# Reshaping a nanobody against an RNase H type-1 domain

The target was an RNase H type-1 domain-containing protein, possibly just one domain of it: MRVTIIADASFCPNTNVAGYGYWIATERGKQGGGGEMKGRVEGNIAAEMQAVANALHIALRLTLVQQKDEVLIQTDCMAAIDAFEGKRRNLPAQEWEAVQVLRRLRSDNDLQLVFRHVKGHTGKKEARFVTNKLCDRRAKEAMRRARARVQLENV

The starting binder was a nanobody: QGQLVESGGGLVQPGGSLRLSCADAGSFFSVYTMGWYRQAPGKERELVARIDIFGRTDYADFVKGRFTISRDNAKSTLYLQMNSLKPEDTAMYYCAKSFWFANVPDELYWGQGTRVTVSA

The predicted pose of the binder on its target:
């Protein structure tokens, strides 16, 4: 498996804002990052799925993922995995949209996508758990910035 | 980088029509929300029309049914059909793309623009 992506999101249900964090590891390089999701996010599952789509798009833009790659996508959200694998029906609109984006990224680049559920926030010291914690922190920091702006506008 | 190239601008009389095109030489066109913006001399850039990856559209109030945005994903091309043109439509017209199609984007990727002049 040549490329590993870890993605995580943080969602505030009171303000409908979210942030995401990611880690991309390939033979071509490694990149971590995160950001704010813009606009209204309708739920935590949608946020997690958007984080996955954002991470894959960023990996492709940075040429860390290229045509025909096999990409291992790791998330702590089983509902996101089930949606991406077509195991859920009647998805909420934002979840359905995230599935379509990921499928278009896959088909346009002839990718093989493999999903793996990972436990987040374990406190363990192995590299994969430390990397998950970093993604969570970046997602939370970004969500908090977005939330602060919305709350300031409402004051 | 996603290069966007606008074309189809020109000089027309009031009441005339133009069709603007925006070709995306980059990749991932099918997953971008696309939009037309305009900037008149001395004014700020403003949204004209937006179309998401599913074909849902949003128009600025000043359009009032005169313009139609469309996209052709097979040709990686965005269009703006502009009818009933008025002198106040005179501006540089830009296409833009954004990945955050379910969200308001932080940053748009821009083309170089095409000039539209509507002159009595």
């Amino acid at each position: 498996m040549r490329v590993t992506i870890i993605a995580d999101a943080s969602f505030c249900p009171n303000t409908n804002v979210a942030g995401y964090g990611y880690w991309i590891a390939t033979e071509r390089g490694k990149q971590g990052g995160g950001g704010e999701m813009k606009g209204r996010v309708e739920g935590n599952i949608a946020a997690e799925m958007q984080a996955v789509a954002n991470a894959l798009h960023i990996a492709l833009r940075l040429t860390l993922v290229q045509q025909k790659d096999e990409v291992l996508i790791q998330t702590d959200c089983m509902a996101a995995i089930d949606a991406f694998e077509g195991k859920r029906r009647n998805l909420p609109a934002q979840e359905w949209e995230a599935v379509q984006v990921l499928r278009r990224l896959r088909s346009d680049n002839d990718l093989q996508l493999v999903f793996r559920h990972v436990k987040g926030h374990t406190g363990k010291k192995e590299a994969r758990f430390v990397t998950n914690k970093l993604c969570d922190r970046r997602a939370k920091e970004a969500m908090r910035r977005a939330r602060a702006r919305v709350q300031l506008e409402n004051v | 980088q996603g290069q966007l190239v606008e074309s189809g601008g020109g000089l027309v009389q009031p009441g005339g029509s133009l069709r603007l095109s925006c070709a995306d030489a980059g990749s991932f066109f099918s997953v971008y929300t696309m939009g037309w913006y305009r900037q008149a001399p001395g004014k700020e850039r403003e949204l004209v029309a937006r179309i998401d990856i599913f074909g849902r559209t949003d128009y600025a109030d000043f359009v009032k049914g005169r313009f139609t945005i469309s996209r052709d994903n097979a040709k990686s091309t965005l269009y703006l059909q502009m009818n009933s043109l008025k002198p106040e439509d005179t501006a540089m017209y830009y296409c833009a793309k954004s990945f955050w199609f379910a969200n308001v984007p932080d940053e748009l990727y821009w083309g170089q623009g095409t000039r539209v002049t509507v002159s009595a």

The site was mostly helical, centred on target stretches Q50 to R61 and W96 to N109, with Y20, E36 and K38 alongside. In the binder's CDR1, F28 lay against target L60, S30 hydrogen-bonded to target R104 and D108, and Y32 to target H57. CDR2 met target W96, E97, Q100 and R104, while CDR3 reached target K38, N54, H57, R61 and V101. Numbering is sequential along each chain and follows no antibody scheme.

All structures and binding effects were computed with a model, and none was measured. Each mutant was compared with its parent, the best design up to that point.

## 1. N103Y

N103Y, in CDR3, was predicted to be neutral and was not kept. The asparagine had rested on target K38, whereas the larger tyrosine only grazed target Y20, E36 and K38.

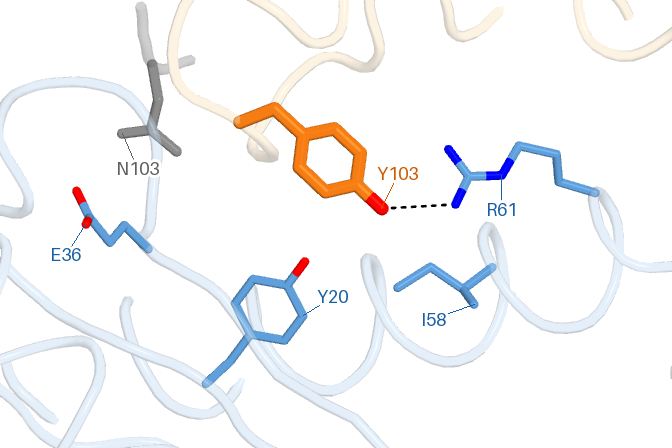
N103Y near target Y20, E36, I58 and R61 (blue), with the old side chain gray, the new one orange and the old binder laid onto the new pose. The close-ups each come from a single predicted structure, whose polar contacts are dashed; some don't hold up in repeat predictions, and the text doesn't count them.

## 2. F54V

F54V, in CDR2, was expected to give a weaker binder. The phenylalanine had covered target W96, E97 and Q100, but valine hardly reached even E97, suggesting that it was too short for this helical patch.

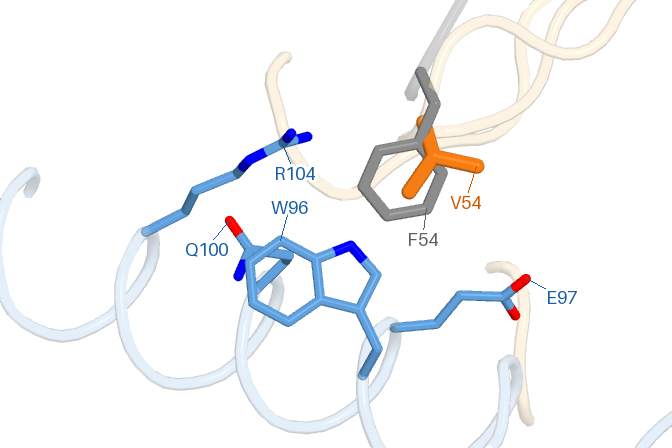
F54V beside target W96, E97, Q100 and R104.

## 3. F54H and D106L

F54H with D106L came out far behind in the prediction. Binder F54 had sat on the patch around target W96, while D106 in CDR3 had no steady partner. The model could not place the mutant reliably, so contacts could not explain the drop.

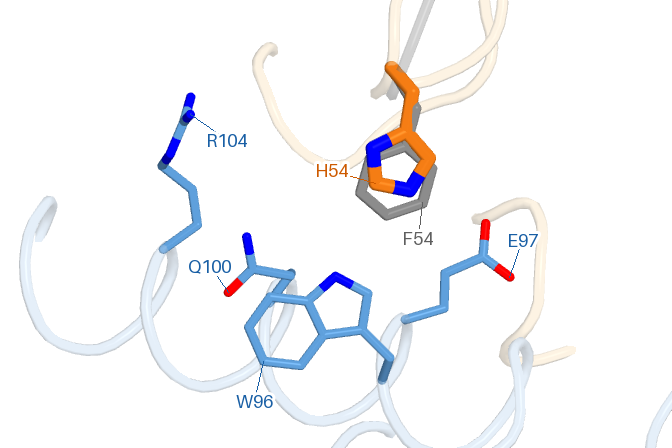
F54H with target W96, E97, Q100 and R104.

## 4. P105W

The predicted effect of P105W, in CDR3, was negligible, and the parent stayed. Proline had made no lasting contact, and tryptophan leaned on target R61. An added contact evidently did not guarantee a gain.

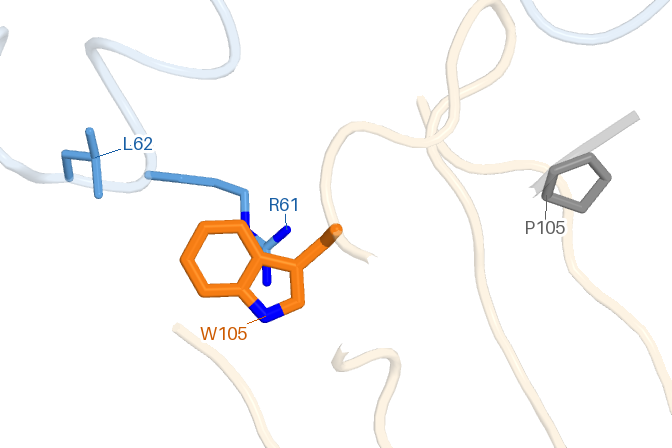
P105W near target R61 and L62, with the old binder laid onto the new pose.

## 5. F99Y

F99Y, in CDR3, was predicted to be deleterious. Phenylalanine had nestled among target N54, H57 and V101. Tyrosine kept only H57 of these and hydrogen-bonded to target R61, while binder Y32 lost its bond to H57. The extra hydroxyl probably did not fit where the plain ring had sat.

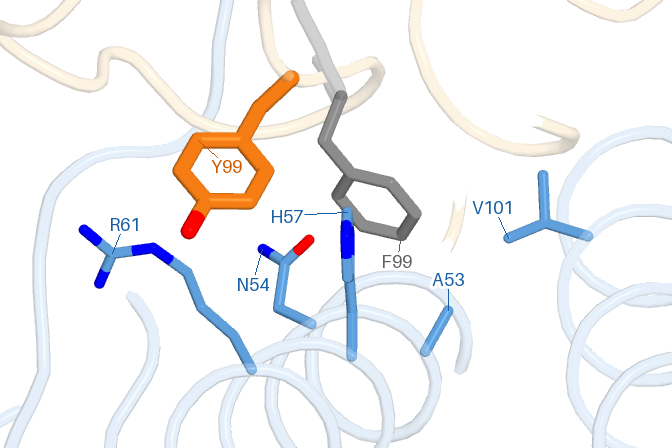
F99Y among target A53, N54, H57, R61 and V101.

## 6. F28N

F28N, in CDR1, was expected to give a stronger binder, and this mutant became the parent. The position traded target L60 for packing against target L105 and a hydrogen bond to target N109, so a small amide apparently suited this edge of the site. The backbone of binder F99 also bonded to target K38, and binder F101 reached target A98.

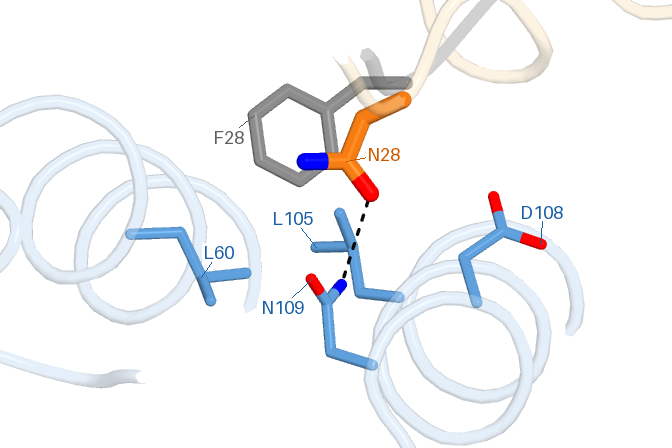
F28N near target L60, L105, D108 and N109.

## 7. P105E and Y109F

P105E with Y109F, both in CDR3, came out level in the prediction and was not adopted. Binder position 105 still had no steady partner. Without the hydroxyl, F109 lost the hydrogen bond to target R61 but stayed against it, hinting that this bond was dispensable.

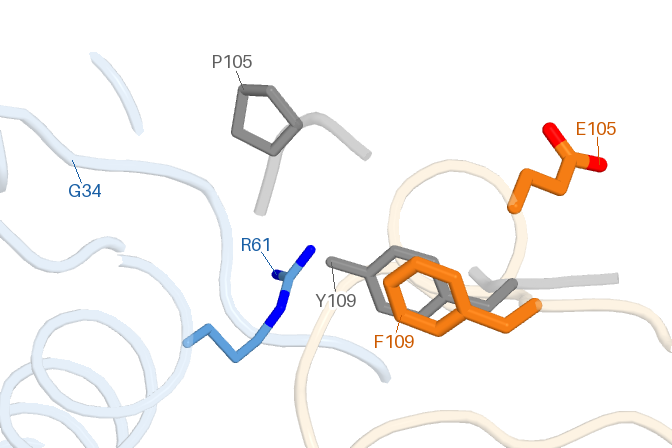
Y109F and P105E with target G34 and R61.

## 8. S30Y and F99T

With S30Y and F99T, the nanobody was far less likely to bind, by the model. The serine had bonded to target R104 and D108, and the phenylalanine had touched target A53, N54, H57 and V101. No trustworthy pose emerged, and this mutant alone could not separate the two changes.

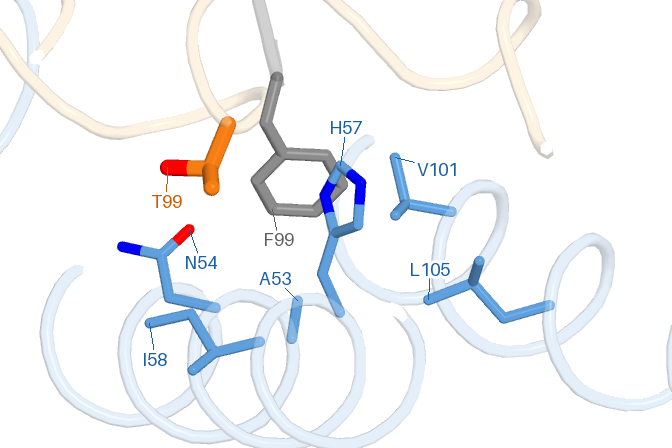
F99T among target A53, N54, H57, I58, V101 and L105.

## 9. I53W

The predicted effect of I53W, in CDR2, was strongly negative. The isoleucine's backbone had hydrogen-bonded to target R104. A bulky indole may have prevented that close approach, although the mutant's placement was too uncertain to tell.

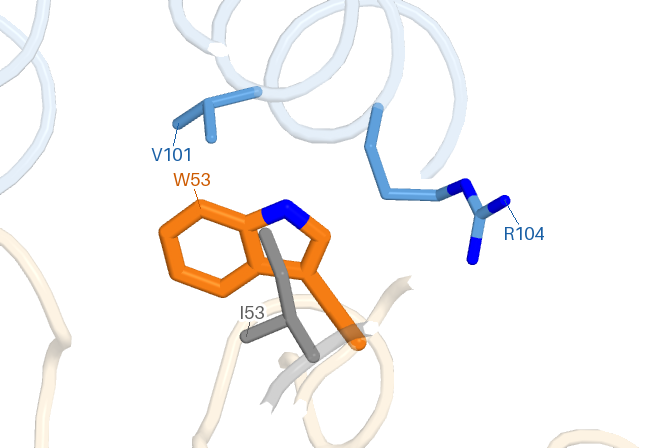
I53W beside target V101 and R104.

## 10. S30E, F54N and F101Q

Together, S30E, F54N and F101Q were expected to make a much weaker binder. Binder E30 swapped serine's hydrogen bonds for a salt bridge to target R104. Binder N54 bonded to target E97 but left the rest of that patch. Binder Q101 kept target Q50 and made a backbone bond to target N54, giving up target K38, E97 and A98.

The salt bridge from binder R56 to target E97 also went, as did the bond from binder I53 to target R104. The new polar contacts apparently could not repay these losses.

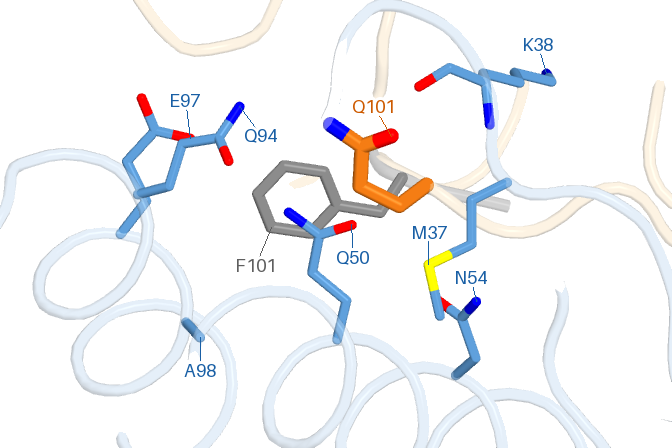
F101Q near target K38, Q50, N54, E97 and A98.

## 11. S30Y

S30Y alone was predicted to be highly deleterious, so it could have accounted for mutant 8. Like serine, tyrosine hydrogen-bonded to target R104 and D108. However, binder N28 came off target L105 and binder V31 off target R104, as though the large ring had wedged its neighbours away from the helix.

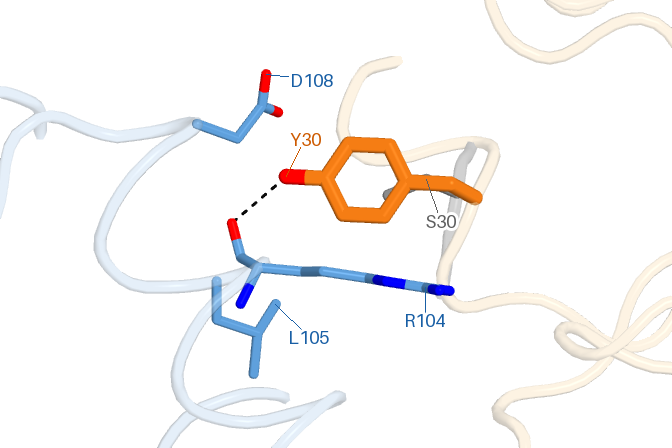
S30Y beside target R104, L105 and D108.

## 12. N28Y and N103D

N28Y with N103D came out behind in the prediction. The ring at binder position 28 returned to target L60, abandoning target L105 and N109. The aspartate lost asparagine's backbone bond to target E36 and its contact with target K38, perhaps because E36 repelled it. Either change could have been responsible.

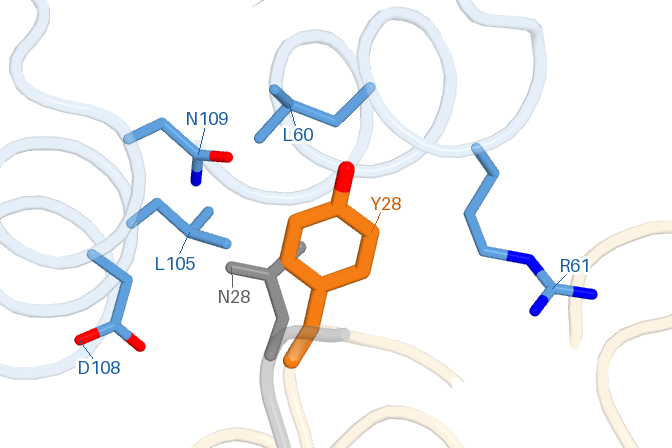
N28Y near target L60, R61, L105, D108 and N109.

## 13. F54Y and V104W

F54Y plus V104W made binding much less likely, by the model. Tyrosine retained target W96 and E97 but not Q100 or R104. In CDR3, valine had touched target I58, whereas tryptophan found no stable partner, and binder F99 lost its backbone bond to target K38. Both larger side chains lost contacts, so neither could be singled out.

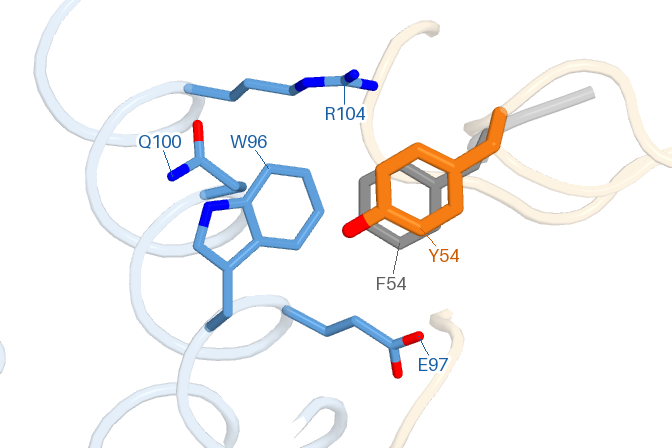
F54Y with target W96, E97, Q100 and R104.

## 14. F101L, P105W and D106L

F101L, P105W and D106L were jointly predicted to be neutral and were not carried forward. Binder L101 kept target Q50 but lost target E97, A98 and the backbone bond to K38, while binder position 105 remained unengaged. New packing by binder L106 on target K38 and binder W100 on target Q50 may have compensated.

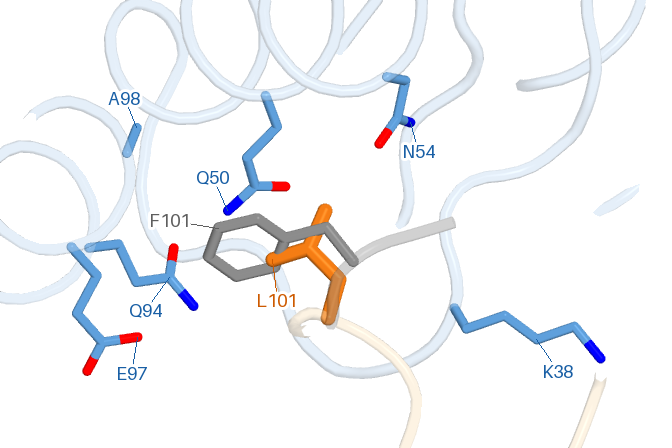
F101L near target K38, Q50, N54, E97 and A98.

## 15. W100P and N103R

The predicted effect of W100P with N103R was positive, and both CDR3 changes entered the parent. Tryptophan had lain against target E97 and V101, whereas proline only skimmed target K38 and V101. Arginine preserved the backbone bond to target E36 and added a salt bridge to it, despite approaching the like-charged target R149. That bridge plausibly helped, though proline might also have stiffened the loop.

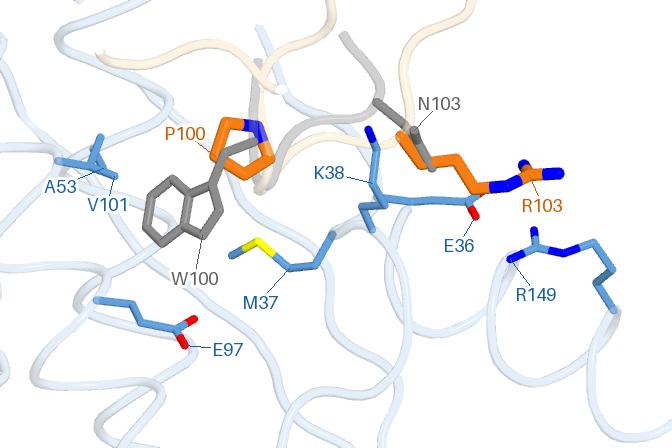
N103R and W100P with target E36, K38, E97, V101 and R149.

## 16. Y32R and F54L

Y32R with F54L was expected to yield a weaker binder. Tyrosine had packed against target H57 and hydrogen-bonded to it, but arginine merely brushed it. Leucine kept phenylalanine's contacts with target W96, E97 and Q100, which pointed to Y32R as the likelier cause without proving it.

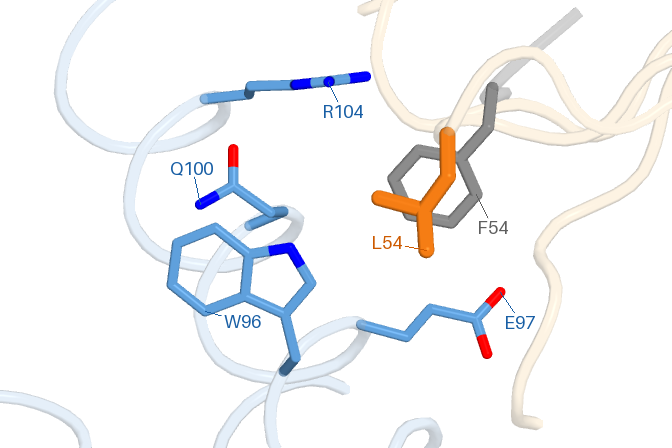
F54L beside target W96, E97, Q100 and R104.

## 17. F54I, S98G and P100F

The combination of F54I, S98G and P100F fell far behind in the prediction. Like valine, the beta-branched isoleucine left the patch around target W96 and scarcely touched E97. Glycine lost serine's faint contact with target K38, and binder F100 settled on target E97. Adding glycine while removing proline may also have loosened CDR3.

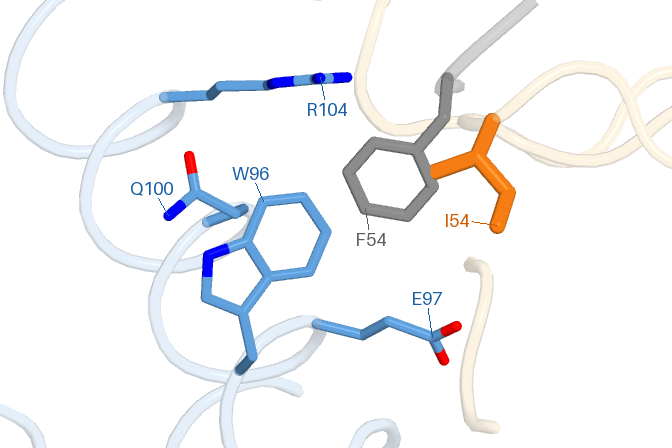
F54I with target W96, E97, Q100 and R104.

## 18. F54L, A102F and P105K

F54L, A102F and P105K together were predicted to be beneficial, and all were kept. Alanine had touched target Y20, but binder F102 lay across target N54, H57 and I58. Leucine again held target W96, E97 and Q100, and lysine, like proline, had no steady partner.

Binder E107 gained a hydrogen bond to target H57 as Y32 lost its own, and the backbone bonds from binder F99 to target K38 and binder R103 to target E36 disappeared. The new aromatic packing may have outweighed those losses, but no change was tested alone.

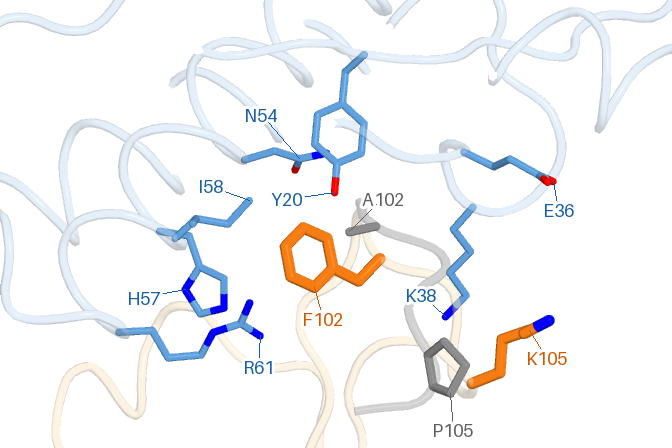
A102F and P105K near target Y20, N54, H57, I58 and R61.

## What this target wants from a binder

The best design carried F28N, F54L, W100P, A102F, N103R and P105K, and came out far ahead of the start in the prediction, with a confidently modelled interface: QGQLVESGGGLVQPGGSLRLSCADAGSNFSVYTMGWYRQAPGKERELVARIDILGRTDYADFVKGRFTISRDNAKSTLYLQMNSLKPEDTAMYYCAKSFPFFRVKDELYWGQGTRVTVSA

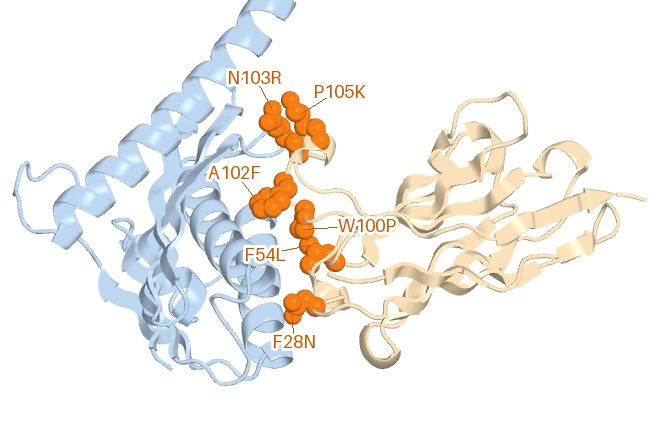
The final complex, with the target pale blue, the binder pale orange and side chains that differ from the start as orange spheres.

In CDR1, the predictions favored compact side chains: asparagine at 28 for target N109, serine at 30 for target R104 and D108, and the unchanged V31 packed alongside. In CDR2, they favored phenylalanine or leucine at 54 to cover target W96, E97 and Q100, with binder I53 retained and R56 paired with target E97.

In CDR3, the favored design pressed phenylalanines 99, 101 and 102 against the helices, although leucine at 101 was tolerated in one combination. Complementary charges flanked them, binder R103 meeting target E36 and binder E107 meeting target R61. Binder position 105 seemed to matter little.

The predictions argued most directly against a bulky ring at binder positions 30 or 53, tyrosine at 99 and valine at 54. Isoleucine or polar residues at 54, tyrosine at 28, arginine at 32 and aspartate at 103 also looked unfavorable, though each was seen only alongside other changes.